The target is an HTH dtxR-type domain-containing protein.

Target sequence: MENKLSAAMADYLKIIYLLEKEKKVARVSDIGRKMEVRKASVVSAVNYLKRAELIQHERYGFITLTPRGKQAAEAINRKYEILLDFLQNTVKTGENRAKEEASKIQHLISAESTDKIQLLVNTLNKSSKVIKVKPKSKGKTKKRA

Starting minibinder, 77 residues: PSERLKLAAKLMAKILRIMAKNANDNEKMVEGFDELIEEAKKISKEALEILSYGVDMVDLPEEVYDRVSARLDEELQ

Here is the predicted structure of the unmutated complex.
Amino acid sequence: MENKLSAAMADYLKIIYLLEKEKKVARVSDIGRKMEVRKASVVSAVNYLKRAELIQHERYGFITLTPRGKQAAEAINRKYEILLDFLQNTVKTGENRAKEEASKIQHLISAESTDKIQLLVNTLNKSSKVIKVKPKSKGKTKKRA
Amino acid sequence: PSERLKLAAKLMAKILRIMAKNANDNEKMVEGFDELIEEAKKISKEALEILSYGVDMVDLPEEVYDRVSARLDEELQ
């Protein structure tokens, strides 16, 4: 798999993915607004992603993901979501800091390593939720009705 | 819930933050890990072991990994 997508291009691809889910298509103006960059930078990124066959340019400036682009964007988004959940809900990092950190870390970690973080999260959640069979007789379980 | 797992989560978060903060500067990344190693030493040998596992879990630049893992191996002897 080609893993040489720069952090900046991966961010563009993720934004295109989210805009496509939200609005069915991505527009250069919407991408520029979300990325807080000038139109020229967006056009440059779009041209790069087109050459990489990750997006295609439709009529009237609409941009859509190719199947390959959607797969890449889904993988990037999955890493972001796992990292965000870990930082926010397991580590208890504040929301804005967790989003900022997850946005940077997602480009620095493999899918395999992210899976291991998910496993750590799952193990911690199971440990705090294992109540059904308690070998310890002194458990005082408070359960909401 | 083990205090070990909670310690692992905290140390993993610190690893990830060092990577994010220093993504474009290998020397500063190594410096960040040197500081984290000193913190873990003060906590316990278990913290160092968890840190070593965490460093192996993530994708550090090769130069950073080599230097950090060597330092951790030295501390864990």

Every structure and outcome described here is a computational prediction, and none comes from an experiment.

## Candidate 1: Arg17Leu and Met57Asn

Changing the binder by Arg17Leu and Met57Asn gives a candidate that scores below the starting design, which remains the template, the best design so far. In the template, Arg17 on helix 1 forms a salt bridge with target Glu101 and a hydrogen bond to target Thr93. Met57, on helix 3, lies against target Lys116 and Ile117, while its backbone hydrogen-bonds to target Ser113. Leucine cannot make arginine's polar links, and asparagine offers less nonpolar surface than methionine. Either loss could matter, but the candidate has no reliable placement on the target to inspect.

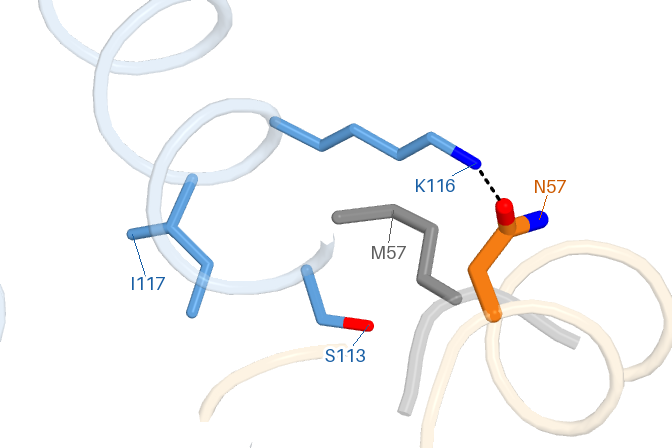
Met57Asn beside target Ser113, Lys116 and Ile117, with the old side chain in gray, the new one in orange and target residues in blue. Dashes in these pictures mark polar contacts in a single prediction; the text counts only contacts that most of the models share.

## Candidate 2: Leu16Phe and Met57Ser

Leu16Phe with Met57Ser also scores below the template. Binder Leu16, on helix 1, sits in a hydrophobic patch formed by target Phe86, Ile105 and Ile117. Phenylalanine may be too bulky there, and serine is probably too small and polar to stand in for Met57. The modelled complex is too uncertain to separate these possibilities.

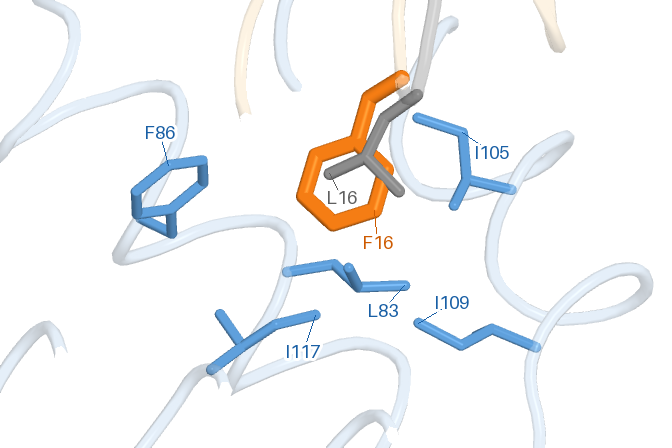
Leu16Phe among target Leu83, Phe86, Ile105, Ile109 and Ile117.

## Candidate 3: Leu16Ile and Val58Leu

The pair Leu16Ile and Val58Leu scores below the template, with no dependable binding arrangement. Isoleucine is the same size as leucine but branches nearer the backbone, so it may fit the hydrophobic patch less well. Binder Val58, in a loop, only grazes target Ser113, though its replacement could share the blame.

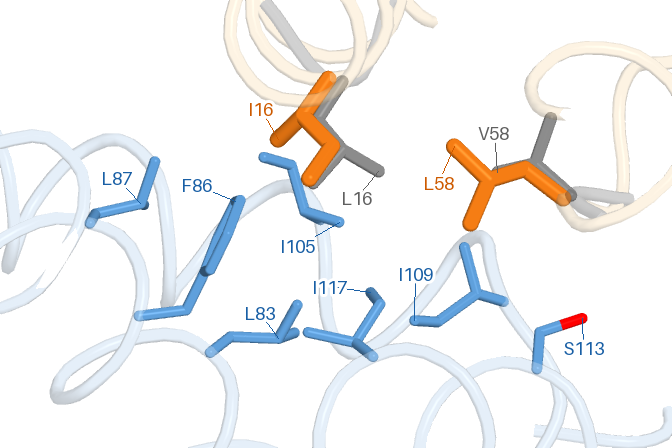
Leu16Ile and Val58Leu with target residues including Phe86, Ile105, Ser113 and Ile117.

## Candidate 4: Leu5Ala and Ala20Leu

With Leu5Ala and Ala20Leu, both on helix 1, the candidate scores far above the template. Binder Ala20 scarcely reaches target Ile105 and Leu108, whereas Leu20 rests against both and against target Lys104. Binder position 5 keeps its contact with target Leu124 despite shrinking, and the binder shifts on the target.

A larger nonpolar side chain filling spare room at position 20 is the likeliest explanation, although neither change is tested alone. Both are carried forward in the new template.

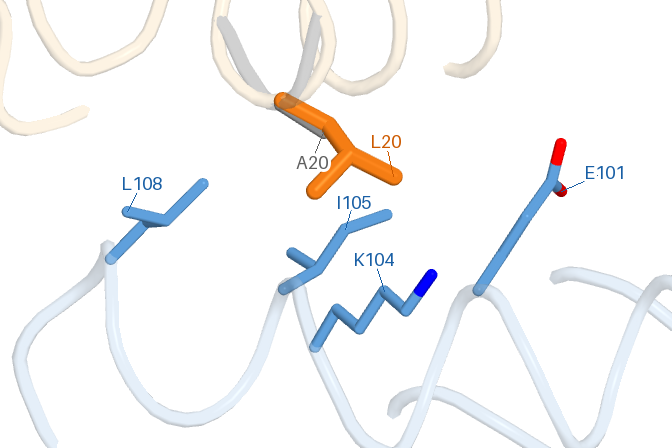
Ala20Leu near target Glu101, Lys104, Ile105 and Leu108, with the old binder overlaid on the new pose.

## Candidate 5: Arg17Asp and Ile50Phe

Combining Arg17Asp with Ile50Phe puts the score far below the new template and leaves the binder's position uncertain. Aspartate brings a negative charge to the site that paired with target Glu101, plausibly turning attraction into repulsion. On helix 3, binder Ile50 touches target Val130, and an aromatic ring might disturb that contact too.

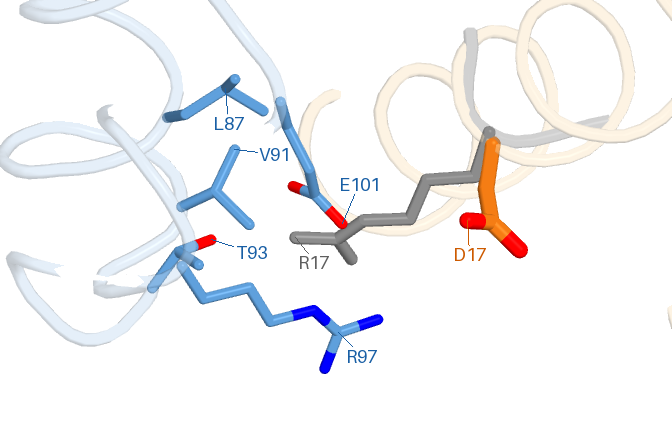
Arg17Asp, overlaid on the earlier design's pose, near target Thr93, Arg97 and Glu101.

## Candidate 6: Leu60Arg

On its own, Leu60Arg scores below the template. The binder moves, yet neither side chain at this loop position holds a consistent contact with the target. The contacts do not explain the drop.

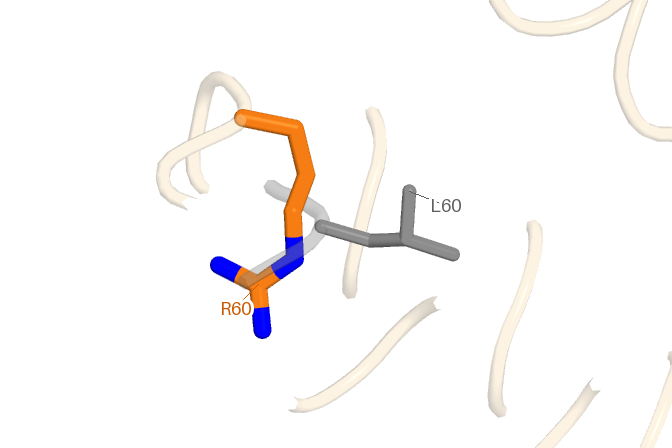
Leu60Arg, with no target residue near enough to be drawn.

## Candidate 7: Leu16Tyr

Leu16Tyr scores far below the template, and no trustworthy complex emerges. Because this change comes alone, it shows that binder position 16 is itself sensitive. Tyrosine's ring may crowd target Phe86, Ile105 and Ile117, and its hydroxyl would be costly to bury among side chains that cannot hydrogen-bond to it.

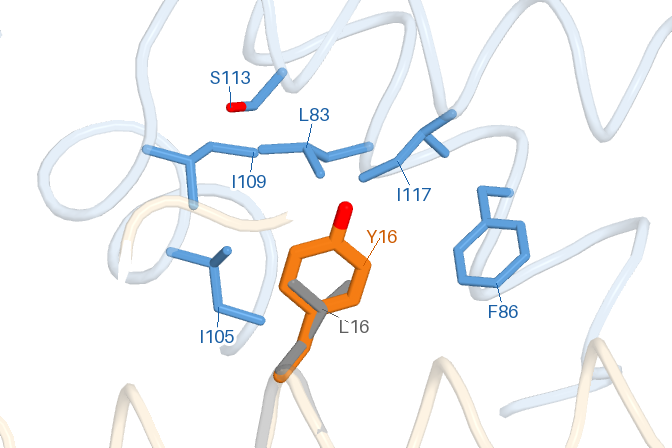
Leu16Tyr, placed on the earlier design's pose, among target residues including Phe86, Ile105 and Ile117.

## Candidate 8: Asp59Val

The candidate carrying Asp59Val scores far below the template. Binder Asp59, in a loop, hydrogen-bonds to target Ser110 and Ser113, including the backbone of Ser110. A carboxylate is a good acceptor for both hydroxyl and backbone NH groups. Valine's side chain can accept from neither, which may be why the binder finds no clear placement.

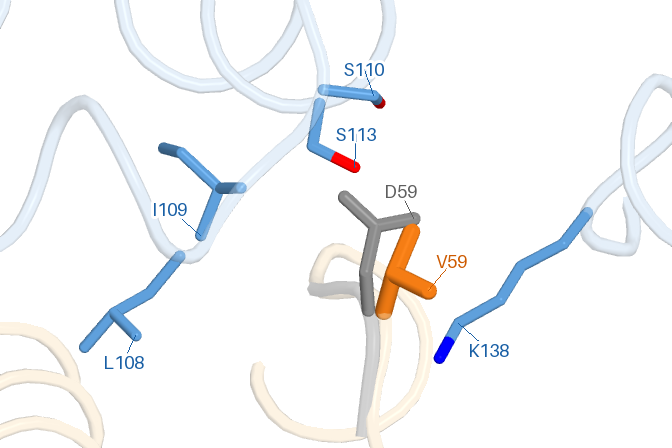
Asp59Val, overlaid on the earlier design's pose, near target Ile109, Ser110 and Ser113.

## Candidate 9: Ala13Val and Asp59Gln

Together, Ala13Val and Asp59Gln score below the template. On helix 1, binder Val13 touches target Val91 as alanine did. Binder Gln59 lies against target Ile109 and Ser110 and keeps the bond to the Ser110 backbone, but loses the other hydrogen bonds to the serines.

As the binder shifts, its Ala8 meets target Leu120 and its Met19 meets target Leu108. However, its Leu16 leaves target Phe86 and Ile117, and its Arg17 no longer rests against target Glu101. The added contacts apparently fail to make up for those lost.

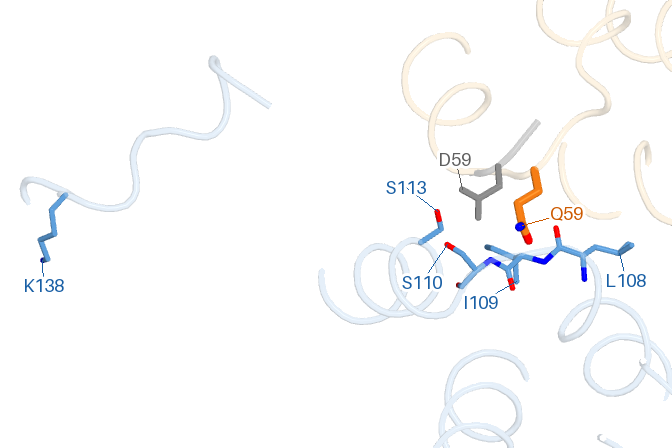
Asp59Gln with target Leu108, Ile109, Ser110, Ser113 and Lys138.

## Candidate 10: Val58Tyr and Leu60Asp

Two loop changes, Val58Tyr and Leu60Asp, leave the score far below the template. Locally, little differs: binder position 58 still just brushes target Ser113, and position 60 still has no lasting partner. But the binder repositions, and Asp59, between the two changes, loses its hydrogen bonds to target Ser113 and the Ser110 backbone. Binder Arg17 also loses its packing against target Glu101, while binder Met19 and Met57 gain contacts with target Leu108 and Ser113, respectively. The harm may therefore be indirect, through the placement of Asp59.

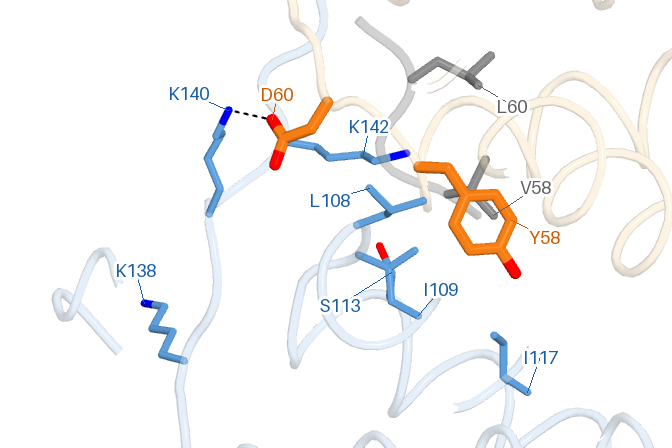
Val58Tyr and Leu60Asp with target residues including Ile109, Ser113 and Lys138.

## Candidate 11: Asp59Asn

Asp59Asn scores far below the template. Asparagine has nearly the shape of aspartate, but it is neutral and swaps one accepting oxygen for a donating NH2 group. In the shifted complex, it makes none of the serine hydrogen bonds and only skims target Leu108 and Ile109. Taken with the valine and glutamine results, this suggests that the site favors the carboxylate itself.

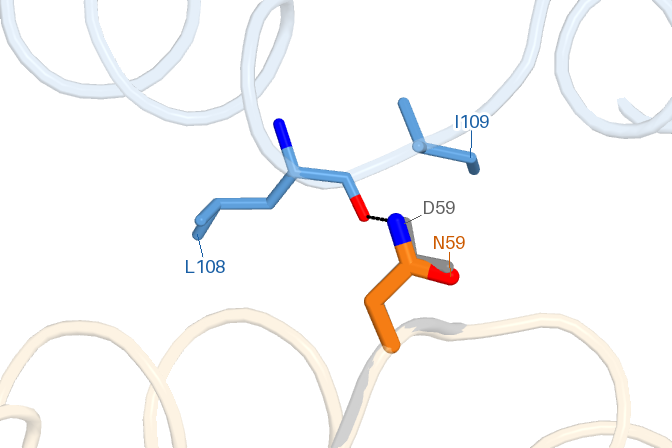
Asp59Asn beside target Leu108 and Ile109, with the old binder overlaid on the new pose.

## Candidate 12: Arg17Gly and Asp56Trp

With Arg17Gly and Asp56Trp, the score falls far below the template and the docking becomes unreliable. Glycine removes the side chain that reaches target Thr93 and Glu101, and it tends to destabilize helices. Binder Asp56, on helix 3, lies against target Lys134, so tryptophan replaces an acid beside a positive charge with a bulky neutral ring. Either change could be responsible.

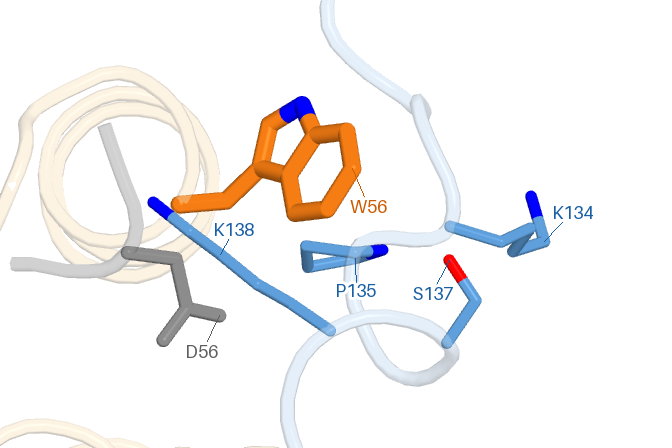
Asp56Trp near target Lys134, Pro135, Ser137 and Lys138.

## Candidate 13: Arg17Lys

The single change Arg17Lys scores far below the template, without a convincing bound arrangement. Lysine keeps the positive charge, so charge alone seems insufficient. Arginine's longer side chain ends in a flat group with several hydrogen-bond donors, which probably lets it engage target Thr93 and Glu101 at once, despite the positive target Arg97 nearby.

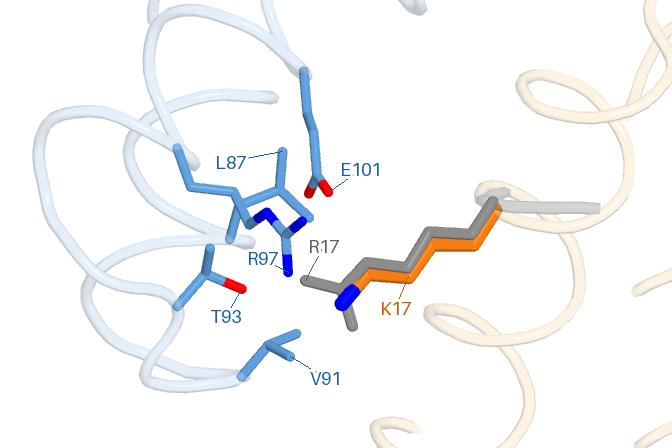
Arg17Lys with target Leu87, Val91, Thr93, Arg97 and Glu101.

## Candidate 14: Ser2Asn

Ser2Asn scores about level with the template and is not kept. Ser2, in the loop at the binder's N terminus, rests on target Ser128. After a shift of the binder, Asn2 makes only glancing contact with target Ser128 and Lys129. This contact appears to contribute little.

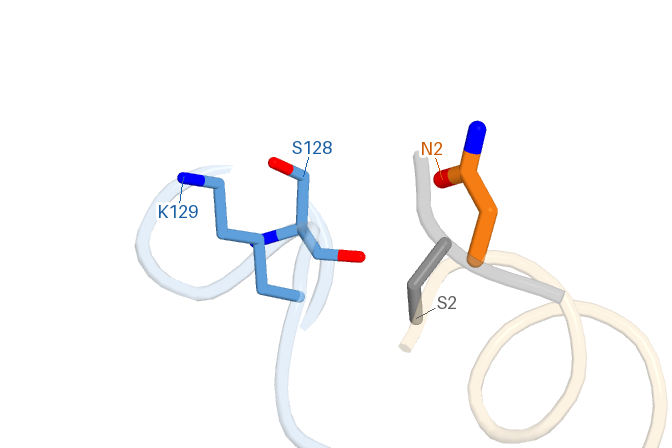
Ser2Asn beside target Ser128 and Lys129.

## Candidate 15: Leu16Gln

Introducing Leu16Gln sends the score far below the template, and the binder cannot be placed with confidence. Glutamine is much closer to leucine in size than tyrosine is, so polarity is the likelier problem. Its amide would give up water to sit among target Phe86, Ile105 and Ile117, whose side chains offer no hydrogen bonds in return.

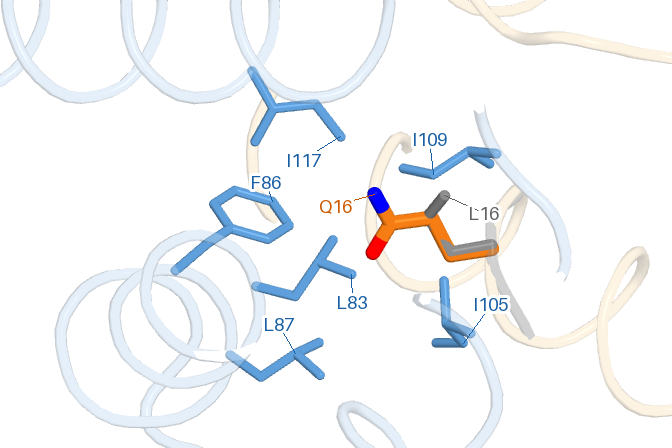
Leu16Gln, placed on the earlier design's pose, with target residues including Phe86, Ile105 and Ile117.

## Candidate 16: Leu16Val and Tyr53Phe

Leu16Val paired with Tyr53Phe scores far below the template and yields no credible complex. Valine is nonpolar but shorter than leucine and less suited to a helix, so it may underfill the patch. Binder Tyr53, on helix 3, contacts target Lys134 and Pro135, and losing its hydroxyl may also contribute.

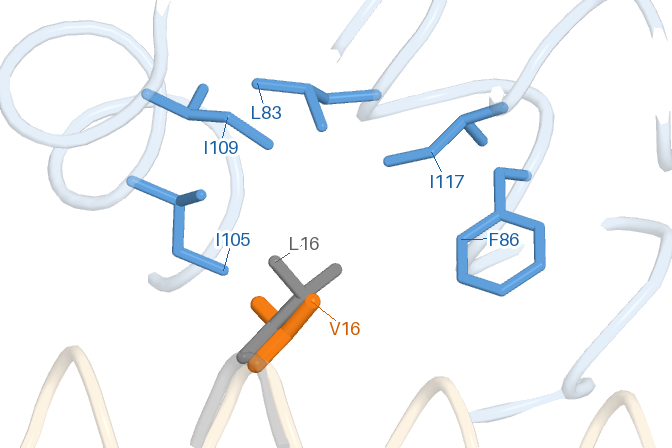
Leu16Val among target Leu83, Phe86, Ile105, Ile109 and Ile117.

## Candidate 17: Ala9Pro

Ala9Pro scores above the template. On helix 1, binder Ala9 touches target Thr90, and Pro9 keeps that contact while also reaching target Leu124. The binder shifts, and its Ala5 gives up contact with that same leucine.

Proline usually disrupts helices because it lacks a backbone NH. Fairly early in this helix it may be tolerated, with its ring supplying useful nonpolar surface. The change is carried forward into the template.

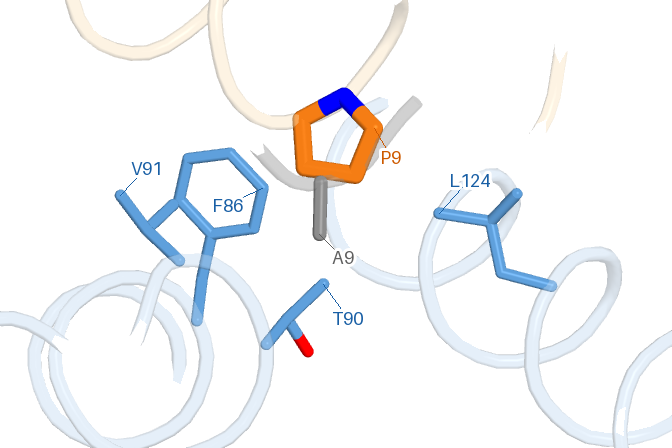
Ala9Pro with target Phe86, Thr90, Val91 and Leu124.

## Candidate 18: Arg17Lys and Met19Ser

Arg17Lys with Met19Ser scores far below the updated template, and its binding arrangement is unresolved. Binder Met19, on helix 1, only lightly touches target Leu108 and Ile109. Lysine at position 17 is already very costly alone in candidate 13, so it could account for this result, leaving the effect of Met19Ser unknown.

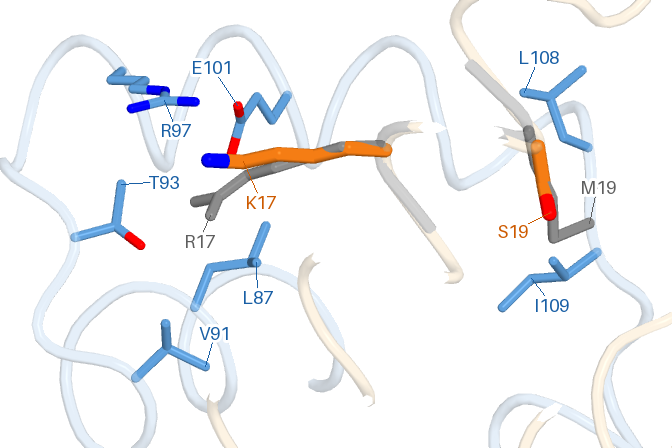
Arg17Lys and Met19Ser, overlaid on the earlier design's pose, near target Thr93, Glu101, Leu108 and Ile109.

## The resulting design

The best design is candidate 17, which carries Leu5Ala, Ala9Pro and Ala20Leu. It scores far above the starting design, and its interface is predicted with confidence.

Final sequence: PSERAKLAPKLMAKILRIMLKNANDNEKMVEGFDELIEEAKKISKEALEILSYGVDMVDLPEEVYDRVSARLDEELQ

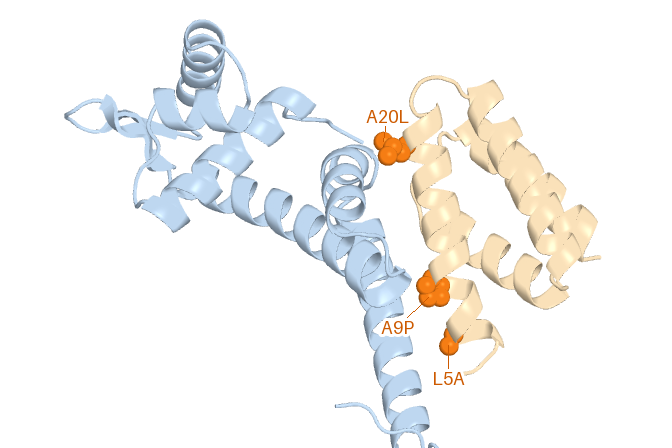
The whole final complex, with the target in pale blue, the binder in pale orange and side chains that differ from the start as orange spheres.

The predictions favor a binder that lays a nonpolar helix face against the target's helices. At binder position 16 they favor leucine, facing target Phe86, Ile105 and Ile117. Tyrosine and glutamine each score far below it, and phenylalanine, isoleucine and valine appear only in lower-scoring pairs. Leucine at position 20, introduced alongside Ala5, extends this face over target Lys104, Ile105 and Leu108, and proline at position 9 reaches target Thr90 and Leu124. Further packing comes from binder Met12 on target Phe86 and Leu120, binder Ala13 on target Val91, and binder Met57 on target Lys116 and Ile117, though none of these three is tested alone.

The predictions also favor two precise polar anchors on the binder: arginine at position 17 for target Thr93 and Glu101, and aspartate at position 59 for target Ser110 and Ser113. They argue against replacing either, even with lysine or asparagine respectively, against bulky or polar side chains at position 16, and against adding charge at position 60, where a residue with no steady contact of its own may still affect how the loop sits.